The binder we are following lies across a face of β-strands on a SnoaL-like protein from Eubacteriales. Small hydrophobic side chains, alanines and valines, make up much of this surface, with glutamates and a lysine around them.

Here is the target, which may be one domain of the full protein: MTVIGRYFTQLDLAMENEAAFSGLEGLFSENASLRLKGYDEIRGRGKIREFFQALLGRNREMKHVWEILPEQGGFRVPWAAACVSRTGGVFTMEGTDHIVLDADGKIQSLFLGIGTEA

And here is the starting design, a helical minibinder of 72 residues: MSEEEKEEILELFEEAVEEVFDEEGVKKSERERIRKQLVEVLEFMIEEFDFEILKKHLRIYVKRMIRVLSKK

Predicted complex (target, then binder):
Amino acid sequence: MTVIGRYFTQLDLAMENEAAFSGLEGLFSENASLRLKGYDEIRGRGKIREFFQALLGRNREMKHVWEILPEQGGFRVPWAAACVSRTGGVFTMEGTDHIVLDADGKIQSLFLGIGTEA
Amino acid sequence: MSEEEKEEILELFEEAVEEVFDEEGVKKSERERIRKQLVEVLEFMIEEFDFEILKKHLRIYVKRMIRVLSKK
């Protein structure tokens, strides 16, 4: 399984237990950057872990599907997810991420494009 | 979800998948791979989603997932 596949798998697992956030964090370069579309870039594993704890703590359960497509300098990663909110509401969502890997195959940069963009 | 409700969802799922595969022009060589992933999500939705919500929106959910899984 690729590091990008492990990323989505760890996101799904993080809904169920705190230890999965450590596994998610370990997929990133130590100096990795993360940017959610419309928000300021954050840097470093610690800040990235905090970001996912805040973002994902609003849901109880998720299940992703994705594809990994090459693009110049990295990967374009369309995805969809089935979700259960913390309050019990159910929905699906989708997005497209842009990912660059470092020389060791860890995530060096992650751009999260949540929503229905072409 | 009752066994009867699950069987109804499974029928609707199979129907939606075939219709969407045709609509999106999904190559036959890819359909088995994609179906296997869709079944995993369906199992999750059967476990976690309310029956009436799932029944009402299933085709939309299937289409969204197929469009992702079939991108090139």

The binder meets the target with its second and third helices and the loop between them. Each mutant is built on the best design so far, which we call the baseline. All the structures and binding effects here are computed, and none is measured.

We begin with M45I and Y61F together. The binder's Met45 rests on the target's Ala82, and its Tyr61 on the target's Thr92. There is reason to expect that the pair makes binding much weaker, so we keep the starting design. The mutant cannot be placed reliably on the target, which leaves no contacts to interpret. Either the branched isoleucine or the missing hydroxyl could be responsible.

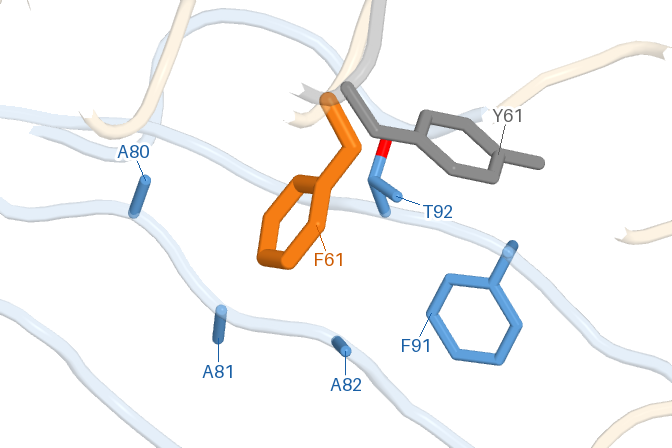
Y61F near the target's Ala80, Ala81, Ala82, Phe91 and Thr92, with the old side chain in gray, the new in orange and target residues in blue. Each close-up shows one of several predicted models, with close polar atoms joined by dashes; the discussion ignores those that don't recur across predictions.

Now take E48N. The binder's Glu48 lies against the target's Val84 and Glu61, putting negative charge beside negative charge. In the prediction, E48N renders the binder more potent at binding the target, and it enters the baseline. Asparagine keeps the Val84 contact and no longer presses on Glu61. The likely benefit is relief of repulsion by a side chain that is neutral but still polar.

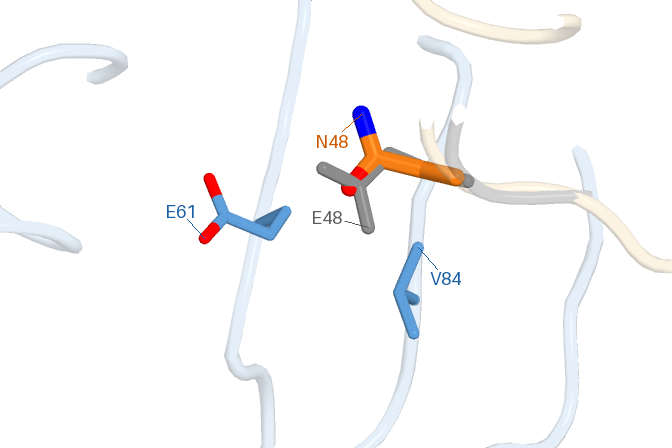
E48N with the target's Glu61 and Val84.

F49W changes the loop, where the binder's phenylalanine covers the target's Ala82, Cys83, Val84 and Val90. We examine binding for this mutant, and the computed result is a loss relative to the baseline. Tryptophan keeps Ala82 and Val90 but trades Cys83 and Val84 for Phe91 and Thr92. The binder's Asn48 and Tyr61 gain hydrogen bonds, while its Arg64 loses hold of the target's Ala80 and Thr92 backbone. The larger ring seems to shift how the binder sits, so Phe49 stays.

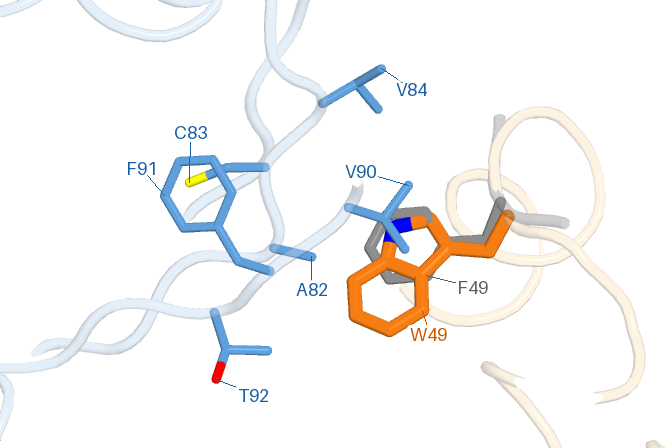
F49W among the target's Ala82, Cys83, Val84, Val90, Phe91 and Thr92.

Next come I53W and V68A, both in the third helix. The binder's Ile53 touches the target's Val90, and its Val68 nestles among the target's Val65, Trp66, Pro78 and Trp79. If both are introduced, binding is predicted to weaken sharply, and neither is kept. Tryptophan still meets Val90, but alanine reaches only Trp79, and the binder's Arg64 again slips from Ala80 and the Thr92 backbone. Lost hydrophobic packing at position 68 is a plausible cause, though the bulky tryptophan may contribute.

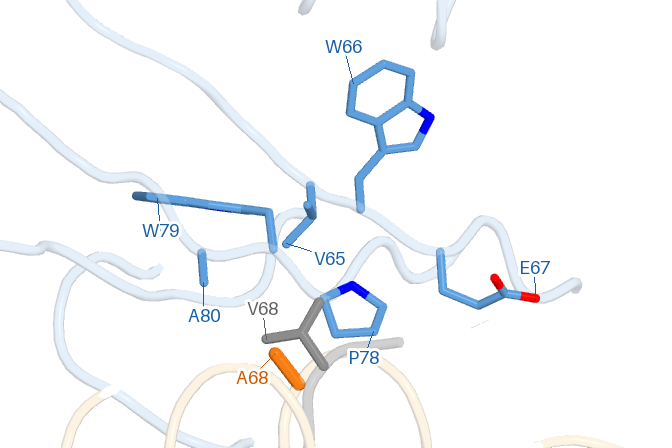
V68A with the target's Val65, Trp66, Glu67, Pro78, Trp79 and Ala80.

Q37N shortens a binder glutamine that only grazes the target's Val65. There is reason to expect that it makes binding neither stronger nor weaker, so the baseline stands. Asparagine makes no lasting contact with the target, which suggests that the original touch was worth little.

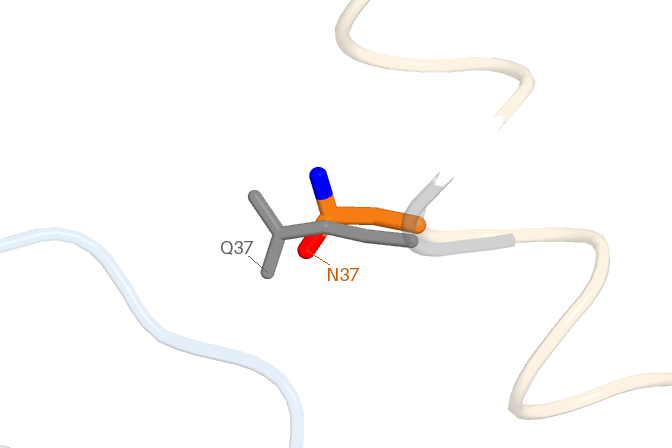
Q37N, with no target residue near enough to draw.

Consider R64K with L69A. The binder's Arg64 lies against the target's Ala80, forms a salt bridge with Glu94, and hydrogen-bonds to the side chain and backbone of Thr92. The binder's Leu69 leans on the target's Val65. As modelled, the pair renders the binder far less potent at binding, and we drop both. Lysine is still positive, yet it loses the salt bridge and the backbone bond, perhaps because its single amino group cannot span the partners that arginine's broad tip does. Alanine only brushes the target's Val65 and Glu67, so either mutation could be costly.

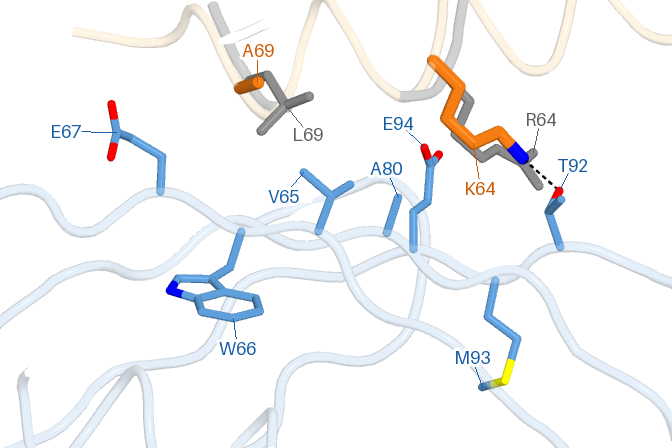
R64K and L69A with the target's Val65, Trp66, Glu67, Ala80, Thr92, Met93 and Glu94.

With E40D we shorten the binder glutamate that forms a salt bridge with the target's Lys63. The predicted result for binding is parity with the baseline, and Glu40 remains. Aspartate hardly reaches the lysine, so the bridge appears to contribute little, as is common for charge pairs open to water.

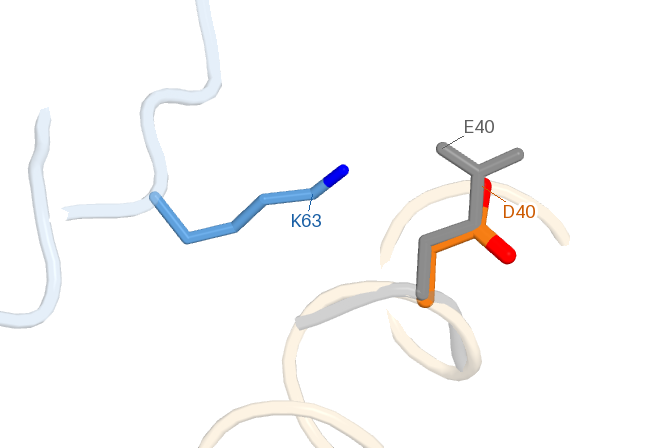
E40D with the target's Lys63.

I53H puts a polar ring where the binder's isoleucine touches the target's Val90. If it is introduced, binding is expected to stay about the same, so we do not carry it forward. Histidine keeps the Val90 contact. Apparently this spot does not require a strongly hydrophobic residue.

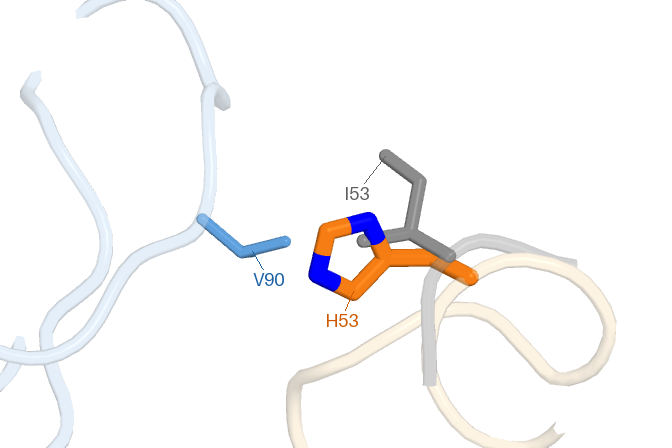
I53H with the target's Val90.

Back in the loop, D50P replaces a binder aspartate that has no consistent partner on the target. There is reason to expect that D50P makes binding stronger, and it joins Asn48 in the baseline. Proline settles against the target's Val90, offering a nonpolar ring where there was a charge. Because proline restricts the backbone, it may also steady the loop that carries Phe49.

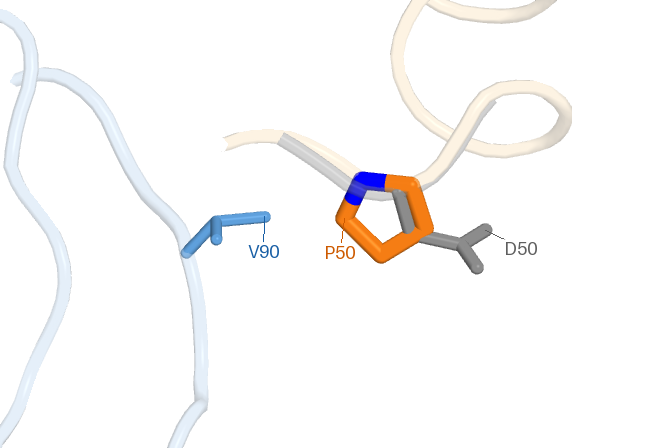
D50P with the target's Val90.

R64Y changes only the binder arginine that engages the target's Ala80, Thr92 and Glu94. In the calculation, it renders the binder far less potent at binding the target, so Arg64 stays. Tyrosine makes just a glancing contact with Glu94, and the salt bridge and hydrogen bonding are gone. Taken with the lysine mutant, this suggests that the site favors arginine's combination of charge, reach and hydrogen-bond donors.

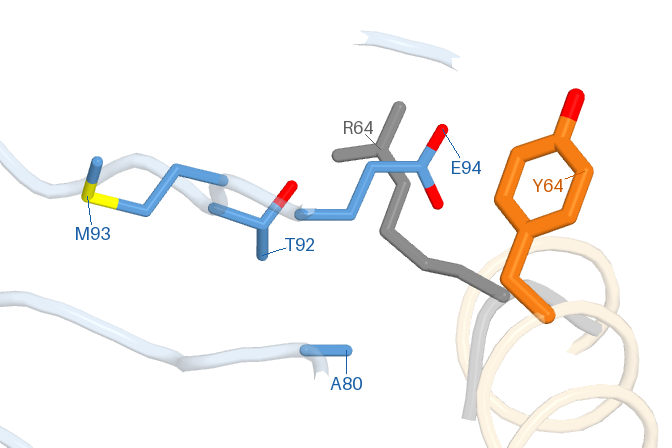
R64Y with the target's Ala80, Thr92, Met93 and Glu94.

Now we pair E40K with F49S. The binder's Glu40 bridges to the target's Lys63, and in this baseline its Phe49 covers the target's Ala82 and Val90. When we examine binding, the computed result is a large loss, and both are set aside. The new lysine scarcely meets Lys63, whose charge it shares. Serine keeps only Val90, and the binder's Pro50 and Ile53 both come away from that valine. Since the bridge seemed dispensable, I suspect the missing ring, although repulsion between the lysines could add to the loss.

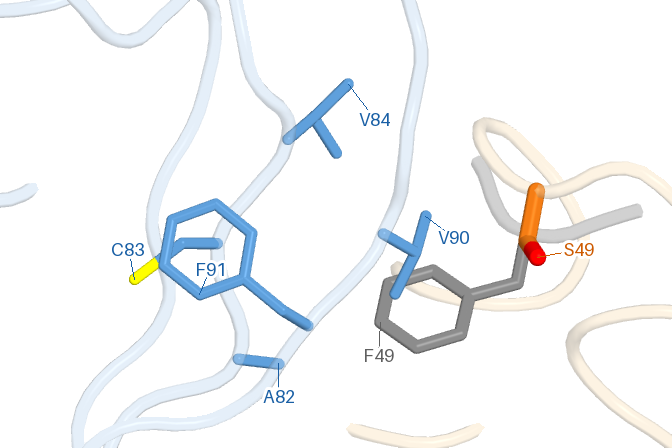
F49S with the target's Ala82, Cys83, Val84, Val90 and Phe91.

V41Q and M65F also arrive together. The binder's Val41 only skims the target's Lys63, Val65 and Ala82, while its Met65 rests on the target's Val65. If both are introduced, binding is predicted to improve, and both go into the baseline. Glutamine lies along the target's Lys63 and Val65 and hydrogen-bonds to the Lys63 backbone. Phenylalanine keeps the Val65 contact and spreads onto the target's Ala80 and Ala81, whose small side chains leave room for a ring. Both changes plausibly help, but this mutant cannot divide the credit.

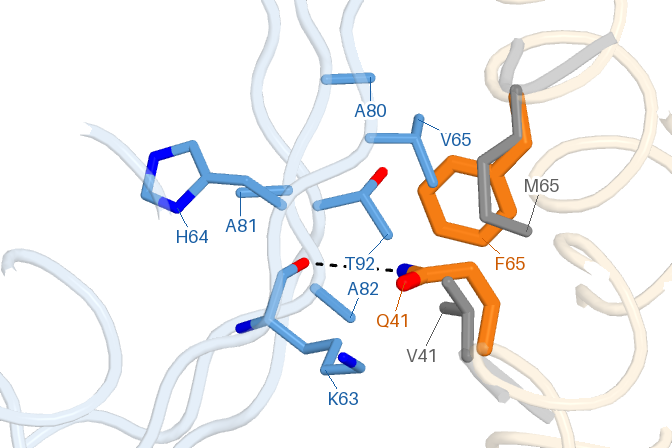
M65F and V41Q with the target's Lys63, His64, Val65, Ala80, Ala81, Ala82 and Thr92.

Then we have Q41M with F49H, replacing the binder glutamine on the target's Lys63 and Val65 and the phenylalanine over its Ala82 and Val90. There is reason to expect that this combination makes binding much weaker, so the baseline is unchanged. Methionine touches Lys63 without the backbone bond, and histidine retains only Val90. Losses spread to the binder's Glu40, Pro50 and Phe65, which release the target's Lys63, Val90 and Ala81, respectively. The missing hydrogen bond and the smaller, more polar ring are both possible causes.

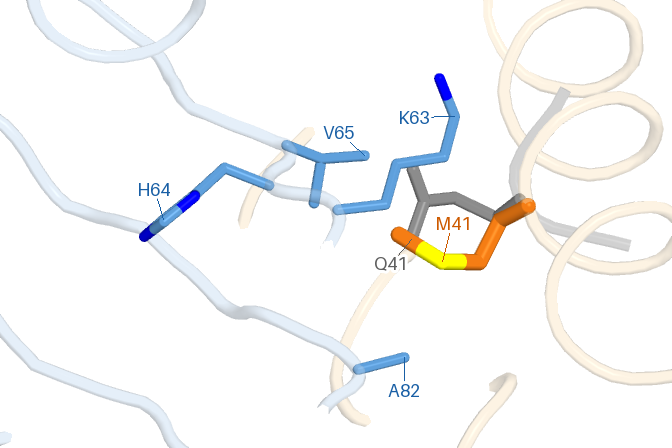
Q41M with the target's Lys63, His64, Val65 and Ala82.

E32K reverses the charge of a binder residue that makes no persistent contact with the target. By prediction, it renders the binder neither more nor less potent at binding, and we keep Glu32. The lysine finds no partner either. The salt bridge from the binder's Glu40 to the target's Lys63 disappears, again suggesting that it matters little.

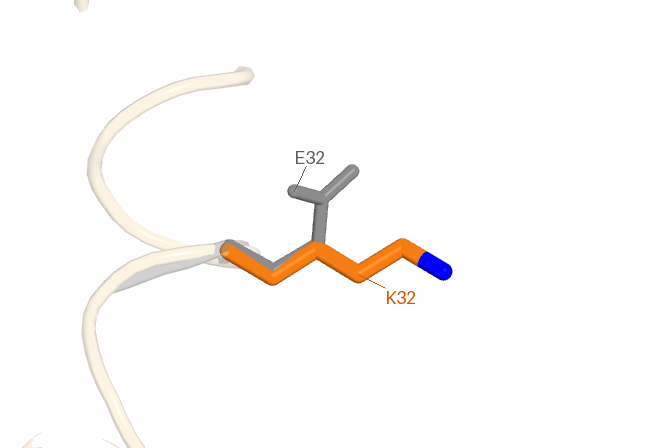
E32K, with no target residue within drawing distance.

Q41L alters just the binder glutamine that lies along the target's Lys63 and Val65 and bonds to the Lys63 backbone. Here the modelled result for binding is a loss relative to the baseline, so Gln41 stays. Leucine touches the same residues but cannot make the hydrogen bond. The binder's Phe65 also moves from the target's Val65 and Ala81 toward Thr92, and its Val68 leaves the target's Val65. The glutamine's bond probably helps seat the neighboring hydrophobic side chains, a reading that fits the methionine mutant too.

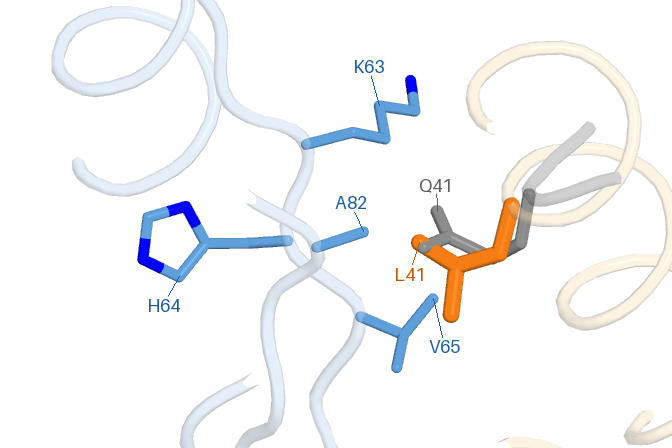
Q41L with the target's Lys63, His64, Val65 and Ala82.

E52F replaces a glutamate in the binder's third helix that has no regular contact with the target. If it is introduced, binding is predicted to weaken, and we leave it out. Phenylalanine does not engage the target either, and the binder's Gln41 loses its packing against the target's Lys63. The contacts do not readily explain this result.

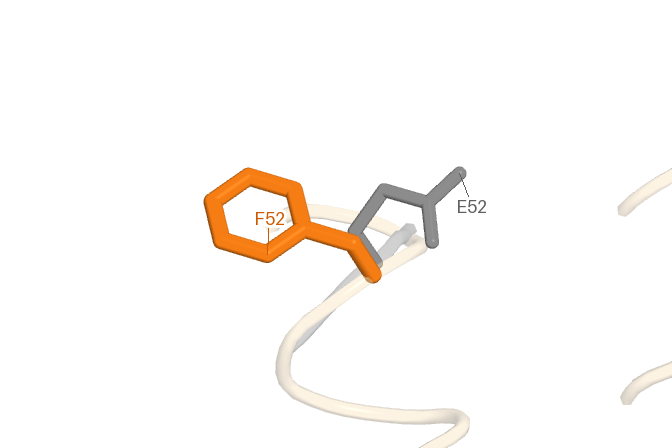
E52F, with no target residue close enough to show.

I53V trims the binder isoleucine that sits against the target's Val90. There is reason to expect that binding becomes neither stronger nor weaker, so Ile53 is retained. Valine still reaches Val90. As with histidine, a modest side chain seems sufficient here.

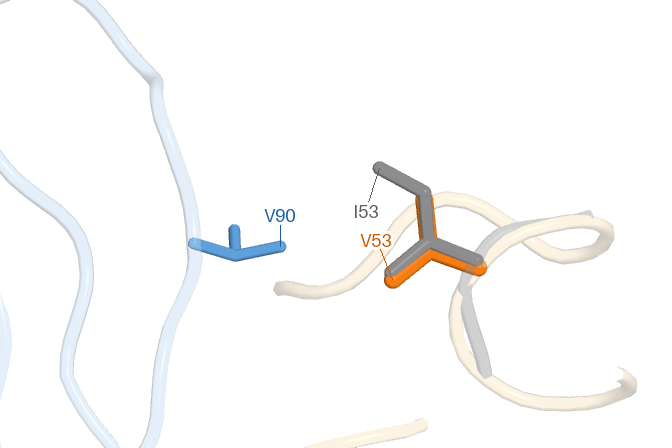
I53V with the target's Val90.

The best design overall therefore carries V41Q, E48N, D50P and M65F. It is predicted to bind far better than the starting design, and its interface is modelled with confidence.

Here is its sequence: MSEEEKEEILELFEEAVEEVFDEEGVKKSERERIRKQLVEQLEFMIENFPFEILKKHLRIYVKRFIRVLSKK

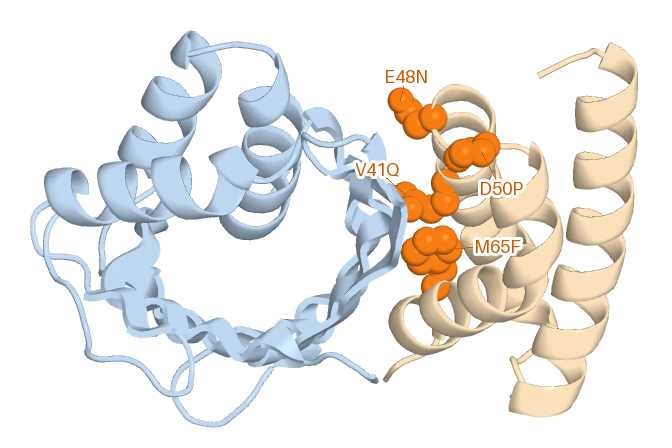
The whole final complex, with the target in pale blue, the binder in pale orange and side chains that differ from the start as orange spheres.

So what does this target want from a binder? The predictions favor hydrophobic cover for its alanines and valines: Phe49 and Pro50 at the target's Val90, Phe65 across its Val65, Ala80 and Ala81, and Val68 by its Pro78 and Trp79. The support for Phe65 and Val68 comes only from paired mutations. The binder's Phe44, Met45, Tyr61 and Leu69 add further packing, though none is changed alone. Among polar residues, the predictions favor Arg64 for the target's Thr92 and Glu94, Gln41 for its Lys63 backbone, and neutral Asn48 beside its Glu61. Binder positions 32, 37, 40 and 53 appear to tolerate modest or peripheral changes.

What the predictions disfavor is an acid beside the target's Glu61, a larger ring at binder position 49 and probably a smaller or polar residue there, phenylalanine at position 52, and any replacement at positions 41 or 64 that gives up their hydrogen bonds.